# Mutations in a minibinder against DNA-deoxyinosine glycosylase

The target was a DNA-deoxyinosine glycosylase from Gammaproteobacteria.

Target sequence: MSDTSFCQGFEPICAENPTWMVLGTMPSVVSLKEAFYYAHPRNAFWPIMHHLTNCPVDSIEDKVNLVKQAKLVLWDVLDHCQRQGSLDSDIKTPQANDFEWLFRQYPQIRTVVFNGQKAAQLFQRHVIKKQHLPEDLELIVLPSTSPANAALKFADKQLFWQEKLSGLV

Starting binder sequence: QIDVDGLAKGLKKLAKDKSKSEEELRREGRKIMKKNGVENEEIAEEFIEALEESYYNGPEASVSEEQYKELFREYLADYKKAHQ

The predicted pose of the binder on its target:
Amino acid sequence: MSDTSFCQGFEPICAENPTWMVLGTMPSVVSLKEAFYYAHPRNAFWPIMHHLTNCPVDSIEDKVNLVKQAKLVLWDVLDHCQRQGSLDSDIKTPQANDFEWLFRQYPQIRTVVFNGQKAAQLFQRHVIKKQHLPEDLELIVLPSTSPANAALKFADKQLFWQEKLSGLV
Amino acid sequence: QIDVDGLAKGLKKLAKDKSKSEEELRREGRKIMKKNGVENEEIAEEFIEALEESYYNGPEASVSEEQYKELFREYLADYKKAHQ
């Protein structure tokens, strides 16, 4: 019974006075390996943000500067998860990040954008039902930018994101 | 060695089965992957992510077998390139 392993999420990247937040579920394998958000080369997130802001996205420093200039908080719903070794691939005990703390730190956040349906559903189950959040938040679900979202091509993902986010950037 | 056609067909069918819990979805997905020749854990997790994305998407965003095949071919090519 010593086969439990842990998956650990990232700290949030926070603008100084953020007005909105983007949440994924948890870092992908590639993002964990590269130690940064949405690091998979085929992930549409950074190219989309470049088009929305005209900020460069070539380096980690560029991406952090983009988040700050966009008045954005970038985070994920889950802080960590555990797997039982006997069931190797199964996630048994997801733990959400502390959003009560986050909204106290940044009370001007009025909009939460979910990068994909799974992030939105996990937020409903593990955050909304368990934590005290501001009641007037606008919640927006957008198509996942992950290459795993095979239903949409890059151009379609870009159109959906641009349509919803143009007023927030 | 990996049967991409069998994989795409099996995962597409599984993603539509809304009677399964997330735990059941992942377990059945791994059985389908093993049946079709996917034994590498890194590759398997990428395909599980694709399964979950399809499962959480509504019927308007369903994934065709051809879309799954293209995605899986891209993942396999990326894996081979990264391990040259």
């Amino acid at each position: 019974m010593s086969d439990t392993s842990f998956c650990q999420g990232f700290e949030p990247i926070c603008a100084e006075n953020p007005t909105w937040m983007v949440l994924g579920t948890m870092p992908s394998v590639v993002s964990l390996k590269e130690a940064f958000y949405y690091a998979h080369p085929r992930n549409a997130f950074w190219p989309i943000m470049h088009h929305l802001t005209n900020c460069p996205v070539d380096s980690i420093e560029d991406k952090v500067n983009l988040v700050k200039q966009a008045k954005l908080v970038l985070w994920d719903v889950l802080d960590h998860c555990q797997r039982q070794g006997s069931l190797d691939s199964d996630i048994k005990t997801p733990q959400a990040n502390d959003f009560e703390w986050l909204f106290r730190q940044y009370p001007q956040i009025r909009t939460v954008v979910f990068n994909g349906q799974k992030a939105a559903q996990l937020f409903q189950r593990h955050v909304i039902k368990k934590q005290h959040l501001p009641e007037d938040l606008e919640l927006i679900v957008l198509p996942s930018t992950s290459p795993a979202n095979a239903a949409l091509k890059f151009a379609d993902k870009q159109l959906f994101w641009q349509e919803k986010l143009s007023g927030l950037v | 060695q990996i049967d991409v056609d069998g994989l795409a067909k099996g995962l597409k069918k599984l993603a539509k089965d809304k009677s399964k819990s997330e735990e059941e979805l992942r377990r059945e997905g791994r059985k389908i992957m093993k049946k079709n020749g996917v034994e590498n854990e890194e590759i398997a997790e990428e395909f599980i992510e694709a399964l979950e994305e399809s499962y959480y998407n509504g019927p308007e965003a369903s994934v065709s077998e051809e879309q799954y095949k293209e995605l899986f071919r891209e993942y396999l090519a990326d894996y081979k390139k990264a391990h040259q």

All structures and mutational effects were computed from predicted complexes, and none was measured.

## E49Y+E52D

In helix 3 of the starting binder, the initial baseline, Glu49 grazed target Ser28 and Ala148, while Glu52 formed a salt bridge with target Lys118. The change seemed to hurt predicted binding badly. The mutant could not be placed reliably on the target. Tyrosine may have crowded the interface, or the shorter aspartate may have fallen short of the lysine.

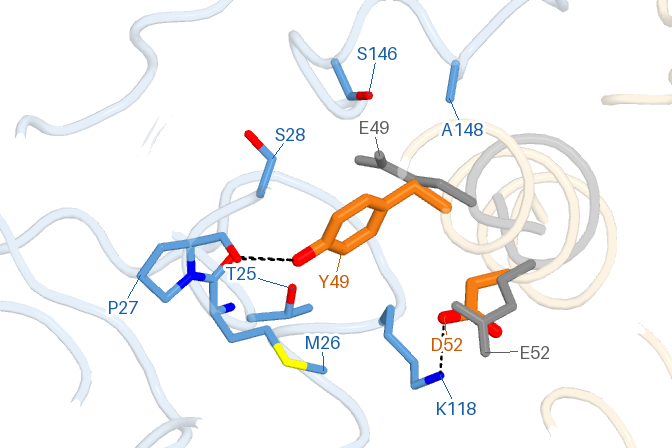
E49Y+E52D near target Ser28, Lys118 and Ala148, with old side chains gray, new ones orange and target residues blue. Throughout, dashed lines are the polar contacts of just the one model drawn; the text goes by what most predictions agree on, which may be fewer bonds.

## E22D+A61Y

Binder Glu22, in helix 2, lay at the edge of target Arg125, and Ala61, in a loop, brushed target Ala151. On this prediction, the pair would strengthen binding, and it became the baseline. Asp22 formed a salt bridge with Arg125, while Tyr61 packed against target Leu152 and Phe160. Either the charge pairing or the added hydrophobic burial could have been responsible.

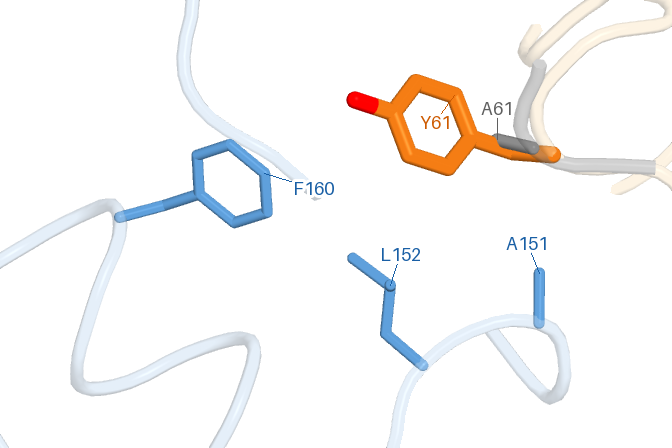
A61Y beside target Ala151, Leu152 and Phe160.

## Y61M+Y75R

Binder Tyr61 rested on target Leu152 and Phe160. Tyr75, in helix 4, packed against target Pro147 and hydrogen-bonded to the Ala148 backbone. Predicted target engagement improved, and both mutations were carried forward.

Met61 settled against target Pro143 and Leu152, perhaps helped by its flexibility. Arg75 lay against target Arg42 despite their like charges. Binder Glu46 also gained a hydrogen bond to target His40, and binder Glu70 a salt bridge with target Lys153, suggesting a wider adjustment of the interface.

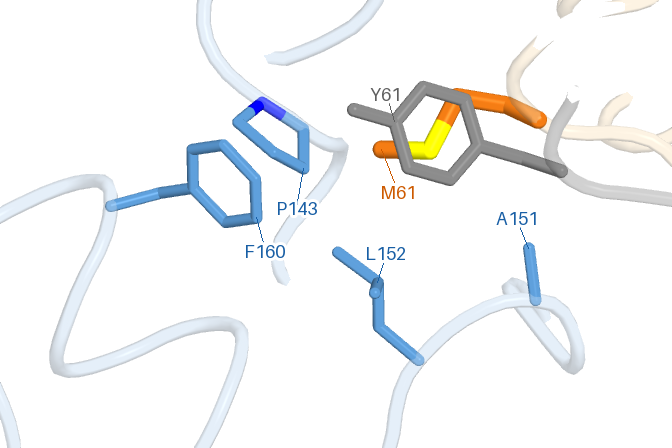
Y61M beside target Pro143, Ala151, Leu152 and Phe160.

## E23I+L71P

Binder Glu23, in helix 2, sat near the like-charged target Asp90, and Leu71, in helix 4, packed against target Ala150. Compared with the baseline, the mutant was predicted to lose much of its affinity. No dependable binding mode emerged. Proline lacks a backbone amide hydrogen and may have disrupted helix 4, outweighing any relief of charge repulsion.

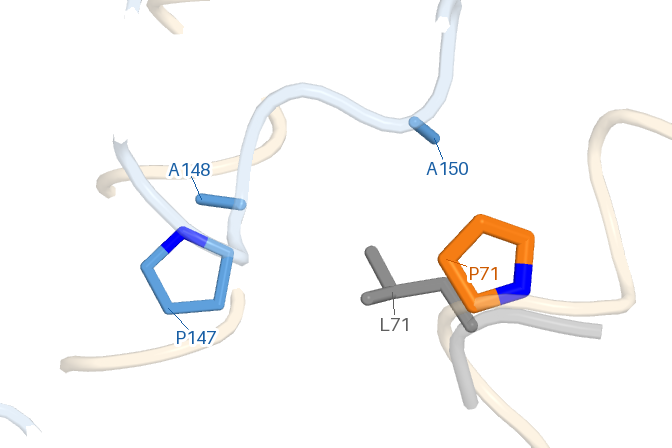
L71P overlaid on the earlier design's pose, near target Pro147, Ala148 and Ala150.

## M61I+R75Y

Binder Met61 contacted target Pro143 and Leu152, and Arg75 adjoined target Arg42. The change appeared to weaken modelled binding greatly. Tyr75 recovered its hydrogen bond to the target Ala148 backbone, but Ile61 only skimmed target Ala151, and the links to target His40 and Lys153 disappeared. The shorter, β-branched isoleucine may have lacked the reach of methionine or tyrosine, although its effect was not isolated.

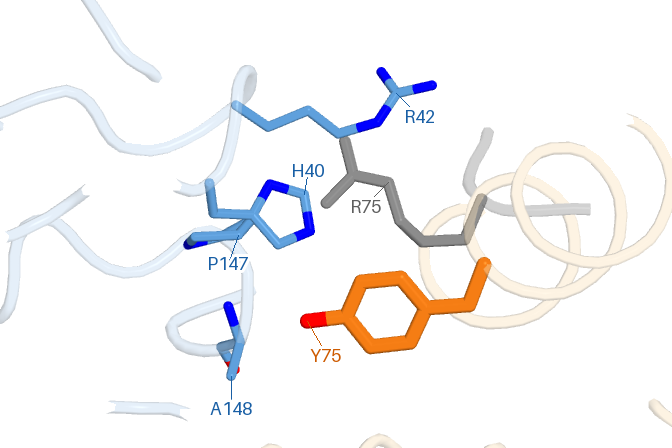
R75Y beside target His40, Arg42, Pro147 and Ala148.

## M33L+S54A

Neither binder Met33, in helix 2, nor Ser54, in helix 3, made persistent contact with the target. The prediction indicated stronger binding, and this mutant became the baseline.

Leu33 and Ala54 made no lasting contact either. Elsewhere, binder Glu45 gained a salt bridge with target Arg83, binder Arg26 approached that same arginine, and binder Glu46 lost its bond to target His40. The effect was presumably indirect, perhaps through internal packing or alanine's preference for helices.

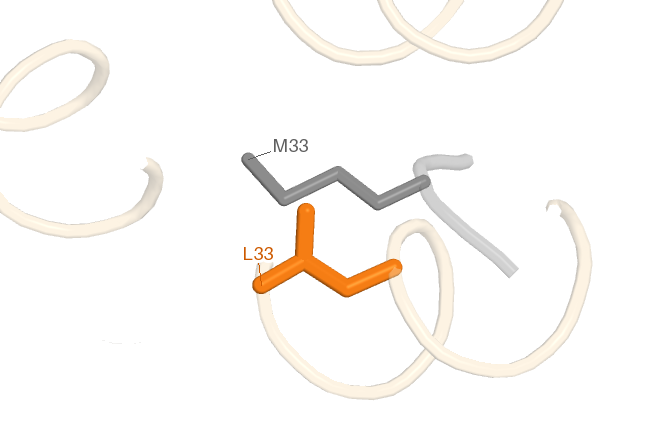
M33L, with no target residue close enough to be drawn.

## Y56S+S62V

Binder Tyr56, in helix 3, packed against target Gln117, Lys118 and Gln121, while loop residue Ser62 brushed target Ala151. Modelled engagement fell below the baseline. Ser56 scarcely reached those three residues, and Val62 made no stable contact. Binder Asp22 gained a salt bridge with Lys118, but binder Glu45 lost target Val29 and Arg83. Removing the ring probably left the long target side chains with little to pack against.

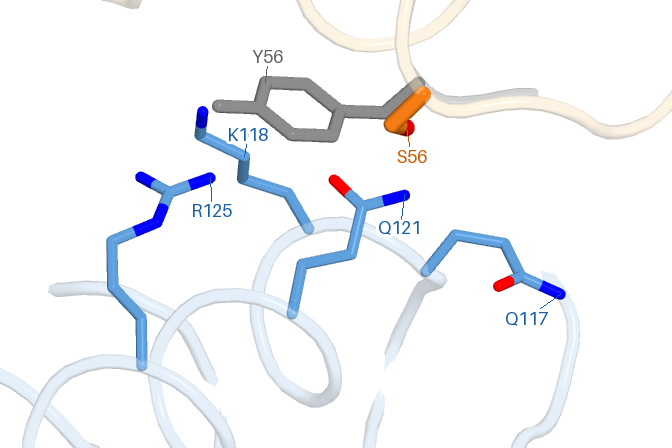
Y56S beside target Gln117, Lys118, Gln121 and Arg125.

## A50F+Y56F

In binder helix 3, Ala50 sat against target Ala148, and Tyr56 against target Gln117, Lys118 and Gln121. Relative to the baseline, the pair was predicted to reduce affinity sharply. Both phenylalanines kept these partners, although binder Glu45 lost its salt bridge with target Arg83. The contacts did not readily explain so large a drop. Bulk at position 50 or loss of the tyrosine hydroxyl may have contributed.

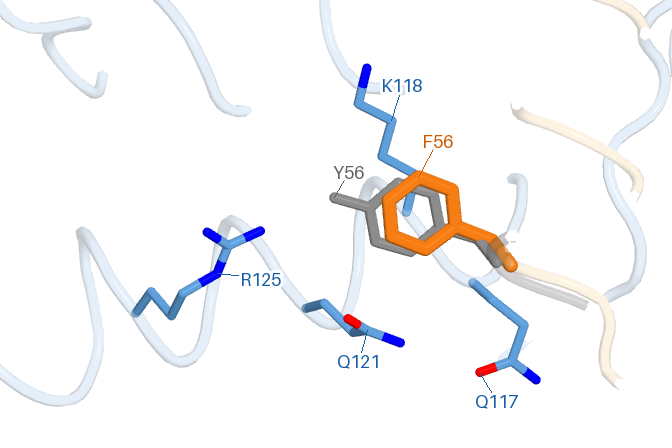
Y56F beside target Gln117, Lys118, Gln121 and Arg125.

## D22Y+E74I

Binder Asp22 formed a salt bridge with target Arg125, and Glu74, in helix 4, both packed and paired with target Arg42. The change seemed very damaging to predicted binding. Tyr22 leaned on target Lys118 and Ile74 still touched Arg42, but both salt bridges were gone, as was that between binder Glu45 and target Arg83. Neutral packing apparently could not replace charge pairing on this basic surface.

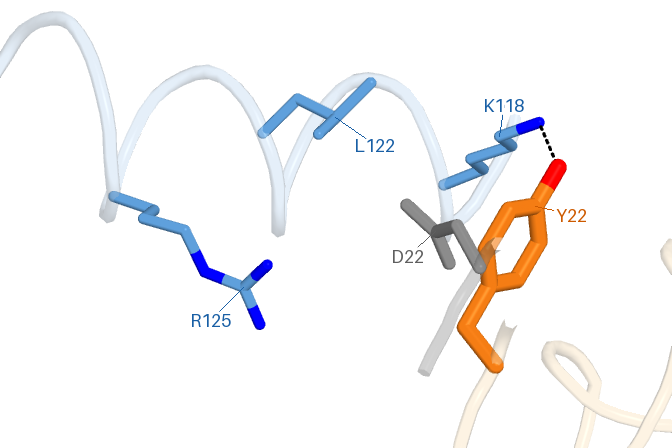
D22Y beside target Lys118, Leu122 and Arg125.

## N57L+M61V

In the binder loop, Asn57 hydrogen-bonded to target Asn149, and Met61 now lay on target Ala151 and Leu152. According to the prediction, these mutations would weaken binding. Leu57 packed against Ala151 but could not supply the hydrogen bond, and Val61 had no consistent partner. The salt bridge to target Arg83 was also lost. Like isoleucine, valine was probably too short at position 61.

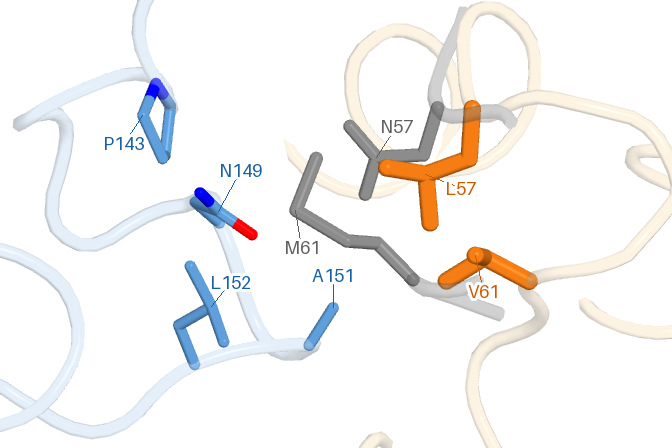
N57L+M61V beside target Pro143, Asn149, Ala151 and Leu152.

## E49N+A50F

Binder Glu49 lightly touched target Ser28, Val29 and Ala148, and Ala50 packed against Ala148. Predicted engagement dropped far below the baseline. The position of the binder became uncertain. Both mutants containing Phe50 had fared poorly, as had both replacing Glu49, suggesting little tolerance in this part of helix 3, though neither position was changed alone.

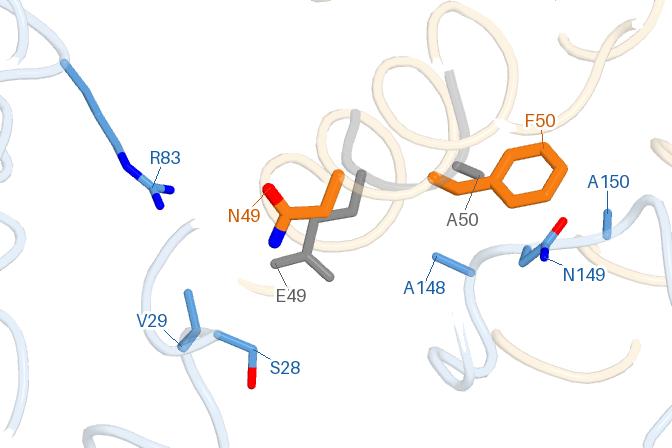
E49N+A50F overlaid on the earlier design's pose, near target Ser28, Val29 and Ala148.

## E53K+N57S

Binder Glu53, in helix 3, hydrogen-bonded to target Ser144 and packed against Ala148 and Asn149, while Asn57 bonded to target Asn149. The mutant was expected to have much lower affinity than the baseline. It yielded no credible bound arrangement. Lysine cannot accept a hydrogen bond as glutamate does, and serine is shorter than asparagine, so both polar anchors may have been lost.

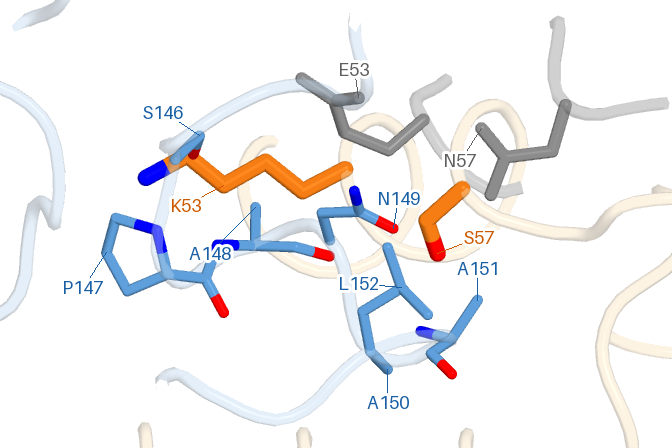
E53K+N57S overlaid on the earlier design's pose, along target residues Ser146 to Leu152.

## E53P+E70L

Binder Glu53 engaged target Ser144, Ala148 and Asn149, and Glu70, in helix 4, paired with target Lys153. The change appeared to impair modelled binding severely. The complex could not be modelled with confidence. Both mutations removed a carboxylate with a target partner, and proline may additionally have distorted helix 3.

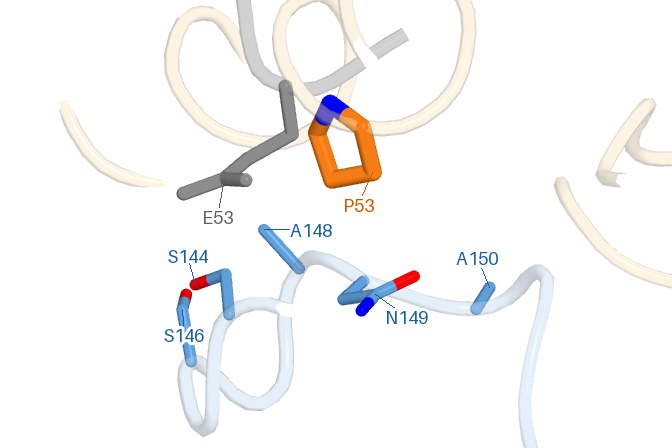
E53P near target Ser144, Ser146, Ala148 and Asn149.

## V63I+R75Y

Binder loop residue Val63 packed against target Ala150 and Ala151. Arg75, still near target Arg42, hydrogen-bonded to the target Pro147 backbone. On this prediction, binding would be far weaker. Ile63 retained both partners, whereas Tyr75 held none. Together with the earlier reversion to tyrosine, this suggested that arginine suited position 75 despite the neighboring positive charge, although a cost from the larger Ile63 could not be excluded.

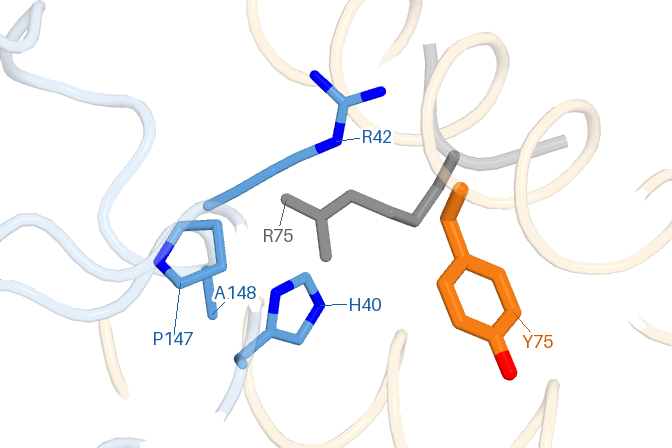
R75Y near target His40, Arg42, Pro147 and Ala148.

## D22E+E46F

Binder Asp22 paired with target Arg125, while Glu46, in helix 3, grazed target His40 and Ala148. Predicted engagement was comparable to the baseline, which was retained. Glu22 paired with target Lys118 instead, and Phe46 packed against target Pro147 and Ala148, but binder Glu45 lost target Val29 and Arg83. The gains and losses may have cancelled.

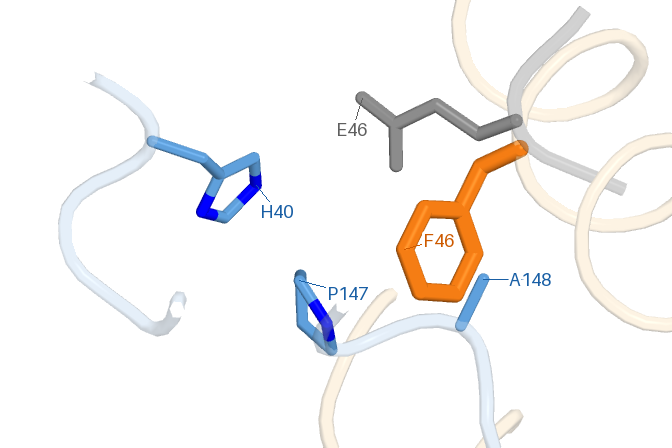
E46F beside target His40, Pro147 and Ala148.

## Final design and target preferences

The best design was the M33L+S54A mutant, which carried E22D+M33L+S54A+A61M+Y75R relative to the start. Its interface was modelled confidently, and its predicted binding was far stronger than that of the starting binder.

Final binder sequence: QIDVDGLAKGLKKLAKDKSKSDEELRREGRKILKKNGVENEEIAEEFIEALEEAYYNGPEMSVSEEQYKELFRERLADYKKAHQ

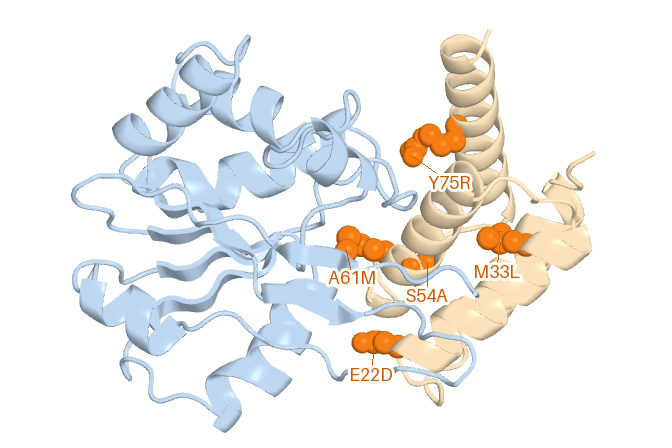
The final complex, with the target pale blue, the binder pale orange and side chains that differ from the start as orange spheres.

Because mutations came in pairs, individual preferences remained inferences. The predictions favored a close fit around the target loop from Pro143 to Lys153. There, the binder presented a small Ala50, hydrogen-bonding Glu53 and Asn57, hydrophobic Val63 and Leu71, and Arg75 reaching the target backbone. Position 61 favored a long side chain, methionine or tyrosine, that could reach target Leu152. Binder Tyr56 covered the target helix at Gln117, Lys118 and Gln121.

Around these contacts, the predictions favored acidic binder residues facing basic target residues: Asp22 with Arg125, Glu45 with Arg83, Glu52 with Lys118, Glu70 with Lys153, and Glu74 and Asp78 with Arg42. Away from the interface, they favored Leu33 and Ala54 together. They disfavored mutants that removed the paired carboxylates, put proline in a helix, replaced Glu49 or Tyr56, enlarged Ala50, placed a β-branched residue at position 61 or restored Tyr75.